# Design review: a minibinder for an Aethina tumida fatty acid-binding protein

The starting design is a helical minibinder of 93 residues, modelled with its second and third helices against the liver-like fatty acid-binding protein of Aethina tumida. All structures and binding outcomes here are computed, and none has been measured.

Target sequence: MVTIAGKYVHEKHTNLVEYLVATGIPEELAKKADASKPEVVIDVDGKKIQLVTTFTPEHVFTSNYVDGEEVDELSGTVKDAKSTAVIKGDVLEVSSKYNDGKVGSKVYKFTDEGFTVTLTKTGAPEATLTFKRS

Starting binder: NKYREAFKELVKVLKKRAKKSKLSAEQQMIFWLAEEVAKDDKVSMKEIKEVVKWLLNQFDEKLAKEFDEKTEDEGLSDDEFEEILEEIIEELQ

In silico complex, binder last:
């Protein structure tokens, strides 16, 4: 049994460029993502789950979920997703449905050392990222 | 060269417009990555065109189509590309 809440720093990843390009992201953007080393802070307060991803002090992005409930990940003019996050023991699973009919998931598996997250989306090869507990 | 400054400005305008709305972490990351592309002098005009087209399509499909049509000429000069980007920036504001 491990605590999901915590601060995590990027260690390594595989297939990130291939995943991003297959999901439709231009290769030059995918290359910049491949070179990044973000930090993730996870907070769990009852059913509320928050992930805060920091790329730089100026680029800090937040995801908010309610365990077991579907939420809208909305933008004004950008394509929306409907996502459900569920905590099952040492696993956080985020499932997403996109407006174009594609589906995706982010499966975080936690240990004492950190987490590995597996990314999937319709039509894309699977990618993995590993973060160390800080 | 001058179109790279216009590209930097376009990314800034799109990011500012996006911050007025609620975005997923993935969508917010996209604008950070676009800023990183804008800083890289080794990224070609062709590659910048593909990034701009994709970014605009996330906001306004009609504007993305307009941009695509205006930039379809493979012989586009640096100055012509800059002017097109400046026109798009004006339309966003």
């Amino acid at each position: 049994m491990v605590t999901i809440a915590g601060k995590y720093v990027h260690e390594k990843h595989t297939n990130l460029v291939e995943y991003l390009v297959a999901t439709g992201i231009p290769e030059e953007l995918a290359k910049k993502a491949d070179a990044s080393k973000p930090e993730v802070v996870i907070d769990v307060d009852g059913k509320k789950i928050q992930l805060v991803t920091t790329f730089t002090p100026e680029h800090v992005f937040t995801s908010n979920y309610v365990d077991g409930e579907e939420v809208d990940e909305l933008s004004g003019t950008v394509k929306d997703a409907k996502s459900t996050a569920v905590i099952k023991g040492d696993v956080l699973e985020v499932s997403s449905k996109y407006n174009d009919g594609k589906v995706g998931s982010k499966v975080y598996k936690f240990t004492d050392e950190g987490f590995t997250v597996t990314l999937t989306k319709t039509g894309a090869p699977e990618a993995t990222l590993t973060f160390k507990r800080s | 060269n001058k179109y790279r400054e216009a590209f930097k400005e376009l990314v800034k305008v799109l990011k500012k417009r996006a911050k007025k709305s609620k975005l997923s972490a993935e969508q917010q990351m996209i604008f950070w990555l676009a800023e990183e592309v804008a800083k890289d002098d080794k990224v070609s005009m062709k590659e910048i065109k593909e990034v701009v087209k994709w970014l605009l399509n996330q906001f306004d499909e009609k504007l993305a189509k307009e941009f695509d049509e205006k930039t379809e000429d493979e012989g586009l000069s640096d100055d012509e590309f800059e002017e097109i980007l400046e026109e798009i920036i004006e339309e966003l504001q």

On binder helix 2, Gln28, Met29 and Trp32 meet a target strand surface bearing Phe55, His59 and Phe61. Further along, binder Leu33, Glu36 and Val37 lie against the target helix carrying Glu28, Leu29, Lys32 and Ala33, and binder Asp40 forms a salt bridge with that lysine. On helix 3, Trp54 covers the target's Gly24 to Pro26 loop, while Phe59 reaches target Thr77 and Val78.

Mutations always refer to the binder. Each mutant is built on the current lead, initially the starting design, and compared with it.

## 1. V13T and Q28E

With V13T and Q28E, the complex is predicted to hold about as well as before. Binder position 13, in helix 1, has no steady target contact as either residue. At position 28, glutamate packs against target Phe61 as the similarly shaped glutamine does, suggesting that this contact tolerates a charge. The starting design remains the current lead.

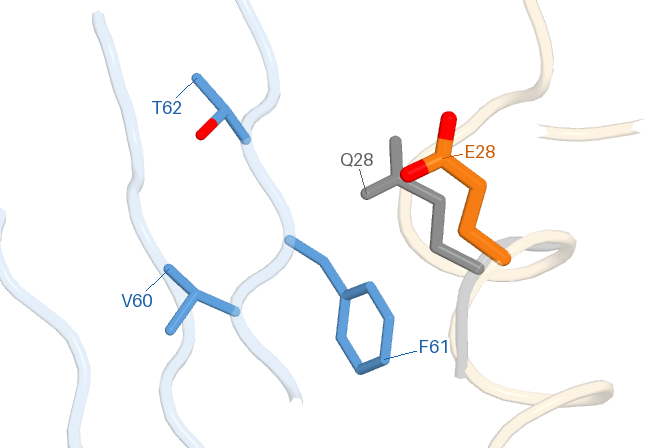
Q28E beside target Val60, Phe61 and Thr62, with the old side chain gray, the new one orange and target residues blue. In every panel, a dashed line is a polar contact in that particular model; only those that persist from model to model count as bonds in the text.

## 2. A25P and V37M

The model's output for A25P and V37M is impaired binding. In binder helix 2, Pro25 packs against target Phe61, which alanine only grazes. Met37 keeps valine's contacts with target Glu28 and Lys32 but loses Leu29. Binder Glu36 also leaves target Lys32, and binder Trp54 leaves Leu29. Looser packing along the target helix may outweigh proline's new contact. Neither mutation is kept.

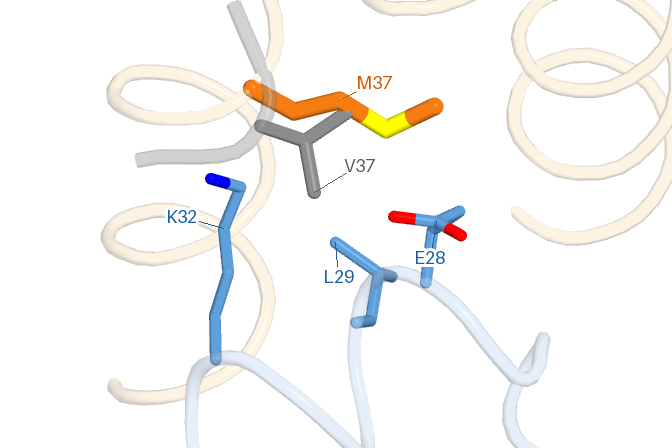
V37M with target Glu28, Leu29 and Lys32.

## 3. L33M and A34H

Carrying L33M and A34H, the binder is predicted to interact far more weakly than the current lead. Met33 retains target Leu29 and Ala33 but loses Lys32, which binder Trp32 now touches. His34 presses against target Leu29, previously just within alanine's reach. Branched leucine may fit better, or a polar ring may be awkward beside a hydrophobic residue. Both mutations are dropped.

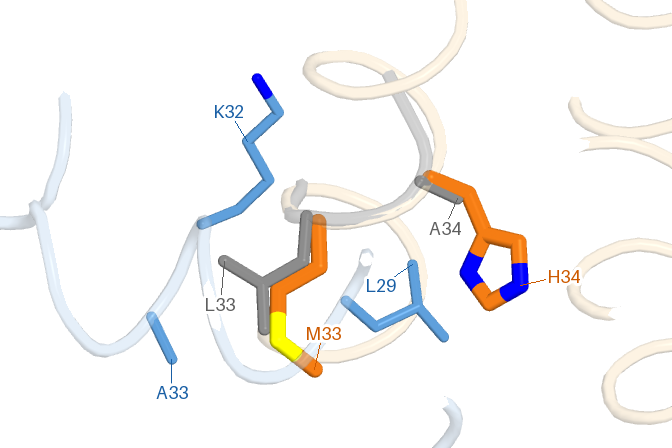
L33M and A34H with target Leu29, Lys32 and Ala33.

## 4. Y3F and W54Y

Owing to Y3F and W54Y, the modelled complex strengthens. Binder position 3 makes no steady target contact before or after. Tyr54 gives up tryptophan's hydrogen bond to the target Gly24 backbone but still packs on Ile25, Pro26 and Leu29, so a smaller aromatic ring appears sufficient. Elsewhere, binder Glu26 gains a salt bridge with target Lys106. Neither mutation can be credited alone, and both enter the current lead.

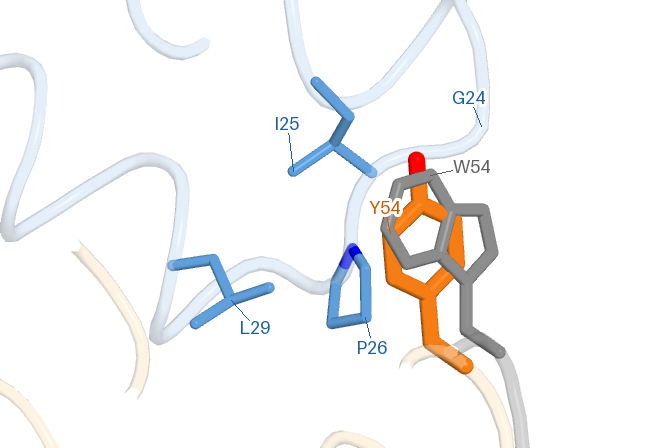
W54Y with target Gly24, Ile25, Pro26 and Leu29.

## 5. K12Q, E26N and W32F

For K12Q, E26N and W32F, the prediction is improved binding. Binder position 12 stays off the interface. Neutral Asn26 sacrifices the salt bridge with target Lys106 but removes a negative charge near target Glu73. Phe32 loses tryptophan's contact with target Ser36 and its hydrogen bond to His59, packing instead on Phe55, His59 and Phe61. Reduced repulsion and a better aromatic fit could both contribute. This mutant becomes the current lead.

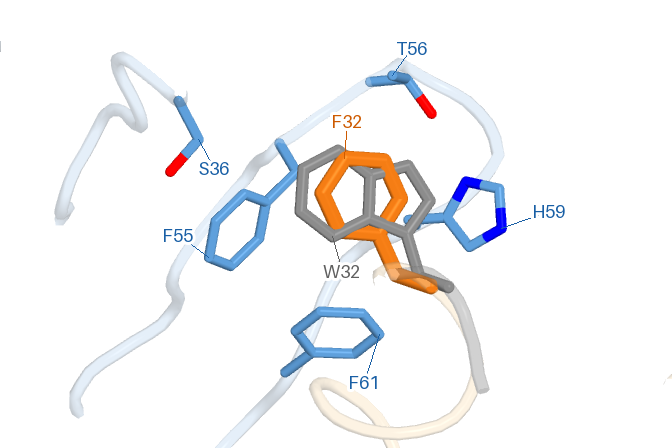
W32F with target Ser36, Phe55, Thr56, His59 and Phe61.

## 6. E47R and Y54N

With E47R and Y54N in helix 3, the binder's predicted interaction is far weaker than the current lead's. The model cannot place this mutant confidently, so its contacts are unknown. Arginine might be expected to relieve the repulsion between binder Glu47 and target Glu28. Small, polar asparagine, however, removes the ring covering target Ile25, Pro26 and Leu29, plausibly the greater cost. The pair is discarded.

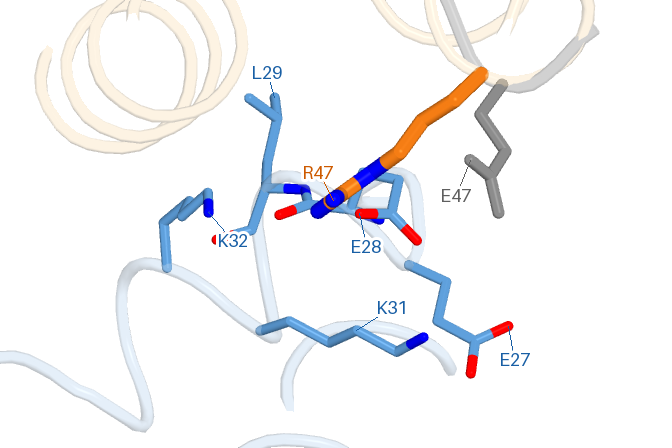
E47R, overlaid on the earlier design's pose, with target Glu27, Glu28, Leu29, Lys31 and Lys32.

## 7. M29Y

As a result of M29Y, the complex is predicted to weaken. Binder Met29 packs on target Phe55 and Phe61, whereas tyrosine keeps Phe55, loses Phe61 and hydrogen-bonds to Ser36. Its neighbors are disturbed too: binder Phe32 loses target Phe55, Glu35 loses its hydrogen bond to target His59, and Asp40 stops packing on target Lys32 and nears the like-charged Glu28. The rigid ring probably fits less well than flexible methionine, which is retained.

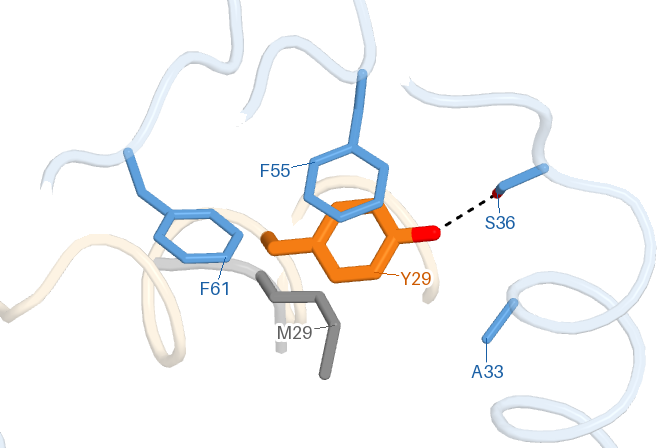
M29Y with target Ala33, Ser36, Phe55 and Phe61.

## 8. E36L and D68E

The computed result for E36L and D68E is improved binding. Binder Leu36 packs on target Lys32, as glutamate does, and may better suit the hydrocarbon portion of that lysine. Position 68, in binder helix 4, has no steady target contact either way. Binder Met29 also gains target Thr53. The contacts point toward E36L without isolating it, and both mutations join the current lead.

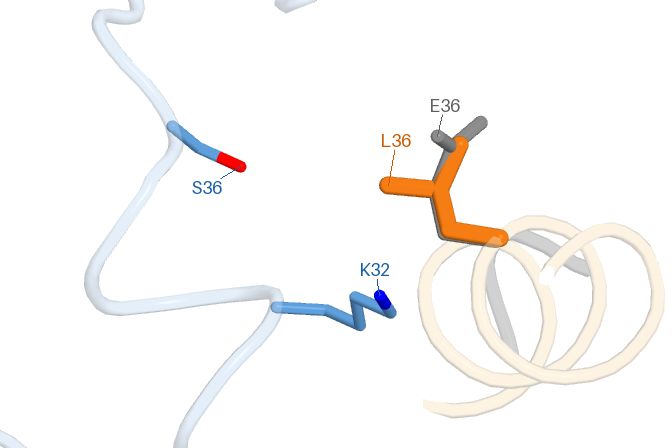
E36L with target Lys32 and Ser36.

## 9. L23V

Carrying L23V, the binder forms a stronger predicted interaction than the current lead. In the loop before helix 2, leucine packs on target Gly76, while valine reaches both Leu74 and Gly76. Binder Gln58 gains packing against target Ser75, and binder Phe59 against Gly76 and Thr77. The shorter side chain seems to let loop and helix 3 settle together on this stretch. The mutant becomes the current lead.

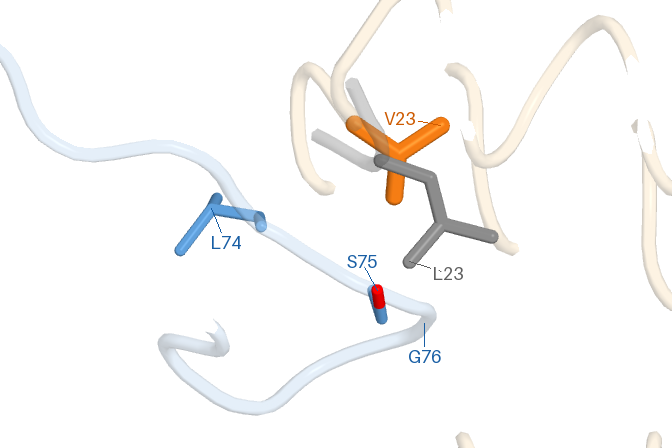
L23V with target Leu74, Ser75 and Gly76.

## 10. S24Y and E50I

Owing to S24Y and E50I, the modelled complex weakens sharply. Binder Ser24 packs on target Glu73 and hydrogen-bonds to the Leu74 backbone; tyrosine loses all of this and merely brushes target Glu58. Binder Ile50 improves on glutamate's marginal contact with target Pro26, and smaller rearrangements add contacts elsewhere, but binder Ala25 and Gln28 leave target Phe61, and Met29 leaves Thr53. The bulky tyrosine likely dislodges the loop. Neither mutation is kept.

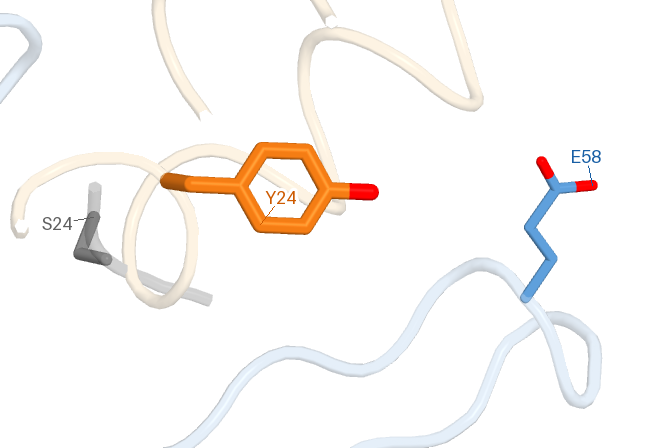
S24Y, with the old binder overlaid on the new pose, and target Glu58.

## 11. I30M, E47L and Y54H

The model's output for I30M, E47L and Y54H is severely impaired binding, and it finds no reliable placement. Leu47 removes the charge near target Glu28, but the other mutations alter binder Ile30 and Tyr54, which both rest on target Ile25. Histidine is smaller and more polar than tyrosine and may cover that loop poorly, although the cause cannot be singled out. The current lead is unchanged.

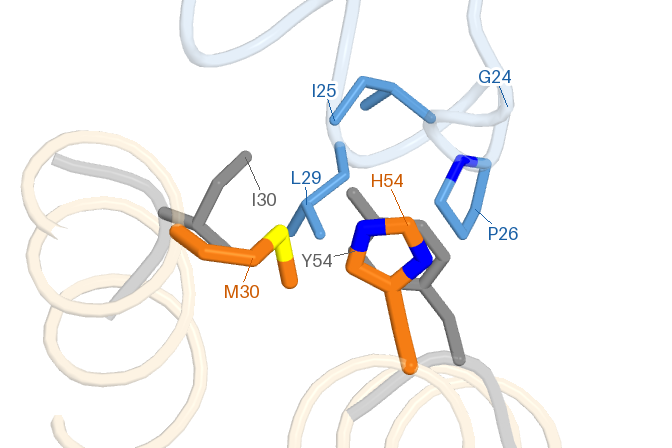
Y54H and I30M with target Gly24, Ile25, Pro26 and Leu29.

## 12. A25W and L33I

With A25W and L33I, the binder is expected to interact far more weakly than the current lead. Ile33 preserves leucine's contacts with target Leu29, Lys32 and Ala33. Trp25 exchanges alanine's packing on target Phe61 for packing and a hydrogen bond at Ser63. Binder Met29 loses target Thr53, and binder Phe59 loses its backbone hydrogen bond to Thr77. Tryptophan's bulk is the likelier cause, though isoleucine also favors helices less than leucine. Both are dropped.

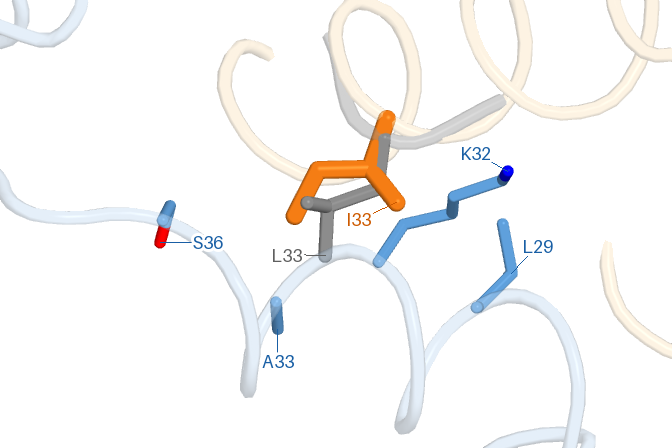
L33I with target Leu29, Lys32, Ala33 and Ser36.

## 13. S24R and M29Y

As a result of S24R and M29Y, the predicted complex weakens greatly, and the binder shifts. Arg24 touches target Leu74 but loses the hydrogen bonding seen with serine. Tyr29 again hydrogen-bonds to target Ser36 and lies among Phe55, His59 and Phe61, but gives up Thr53. Despite some new packing, binder Val23, Gln27 and Gln28 lose target Leu74, Ser75 and Phe61, respectively. Since M29Y alone is also predicted to hurt, both mutations may contribute. Neither is retained.

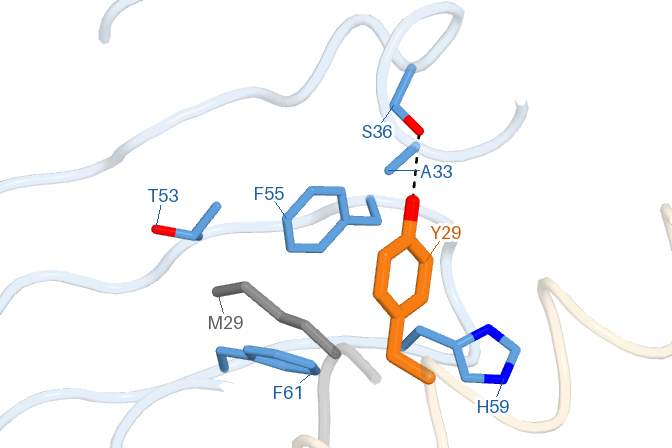
M29Y with target Ala33, Ser36, Thr53, Phe55, His59 and Phe61.

## 14. F32W

For F32W, the prediction is greatly impaired binding. Restored binder Trp32 keeps target Phe55, His59 and Phe61 and adds Ser36, while binder Met29 loses target Thr53. The larger ring may keep methionine from seating fully, though these modest contact changes hardly explain so large a drop. This single reversal supports a role for W32F in mutant 5, and Phe32 stays.

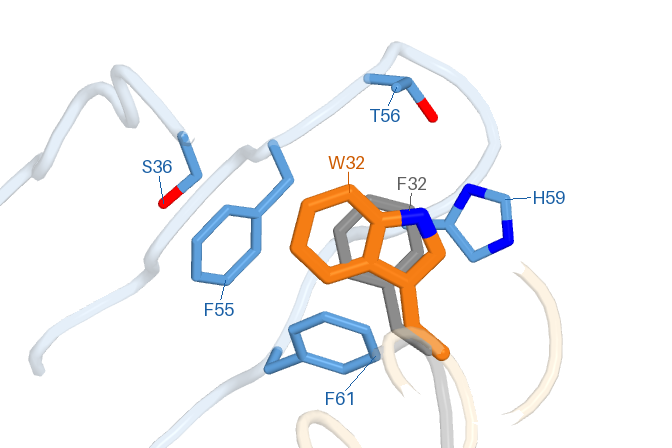
F32W with target Ser36, Phe55, Thr56, His59 and Phe61.

## 15. V23F, A34M and D40A

Carrying V23F, A34M and D40A, the binder has a far weaker predicted interaction than the current lead, and its position is uncertain. Phe23 adds bulk where valine meets target Leu74 and Gly76, Met34 enlarges a residue beside target Leu29, and Ala40 cannot form the salt bridge with target Lys32. Any of these could be responsible, and none is carried forward.

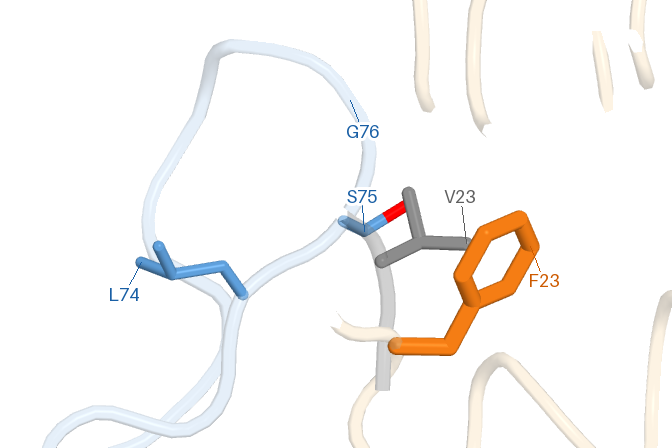
V23F with target Leu74, Ser75 and Gly76.

## 16. F3Y and V23L

Owing to F3Y and V23L, the modelled complex weakens. Binder position 3 again makes no steady target contact. Leu23 keeps target Gly76 but loses Leu74; binder Gln58 loses target Ser75 and its backbone hydrogen bond with Thr77, and binder Phe59 leaves Gly76. A regained hydrogen bond from binder Lys15 to target His59 evidently does not compensate. This largely mirrors mutant 9, supporting valine at position 23. Both reversals are dropped.

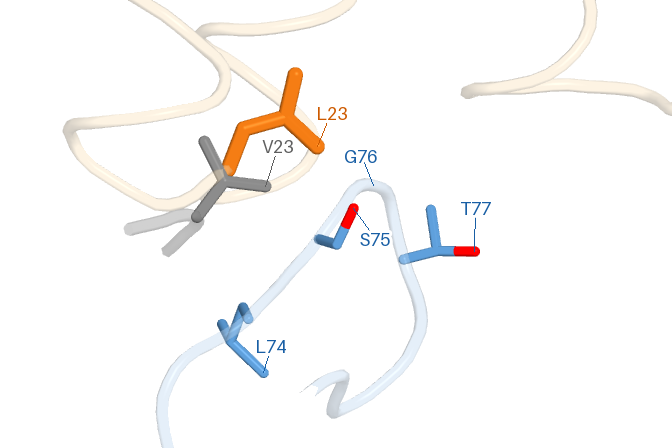
V23L with target Leu74, Ser75, Gly76 and Thr77.

## The final design and what the target favors

The best design is mutant 9, which carries Y3F, K12Q, L23V, E26N, W32F, E36L, W54Y and D68E. Its interface is modelled confidently, and its predicted binding is far better than the starting design's.

Final binder: NKFREAFKELVQVLKKRAKKSKVSANQQMIFFLAELVAKDDKVSMKEIKEVVKYLLNQFDEKLAKEFEEKTEDEGLSDDEFEEILEEIIEELQ

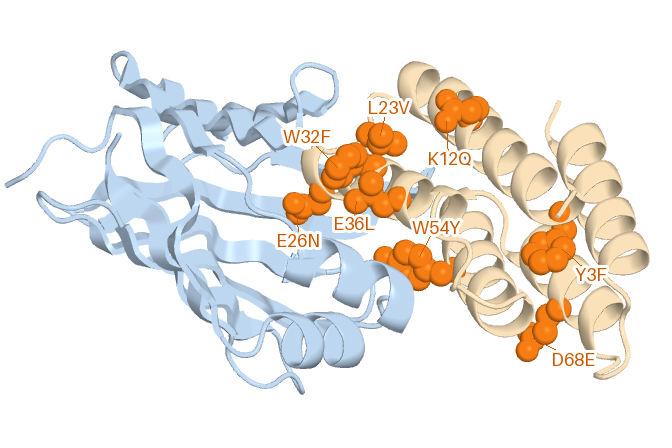
The whole final complex, with the target pale blue, the binder pale orange and side chains that differ from the start as orange spheres.

Against the target's strands and adjoining loop, the predictions favor close fit over size. Binder Met29 and Phe32 suit the patch around target Phe55 and Phe61, and each does better alone than its bulkier replacement, tyrosine or tryptophan. Compact Val23 and hydrogen-bonding Ser24 hold target Leu74 and its neighbors, with binder Gln58 and Phe59 alongside and small Ala25 against target Phe61.

On the target's helical side, the predictions favor aliphatic Leu33, Leu36 and Val37, a small residue at binder position 34, and Asp40 paired with target Lys32. Binder position 54 appears to need a substantial aromatic ring over target Ile25, Pro26 and Leu29. These preferences are less certain because they come from combined mutations.

The modelled results argue against bulky residues at binder positions 23 to 25, smaller polar ones at 54, and trading packing for a new hydrogen bond. The like-charge pairing of binder Glu47 with target Glu28 remains an open question, since every change at 47 comes with the loss of Tyr54.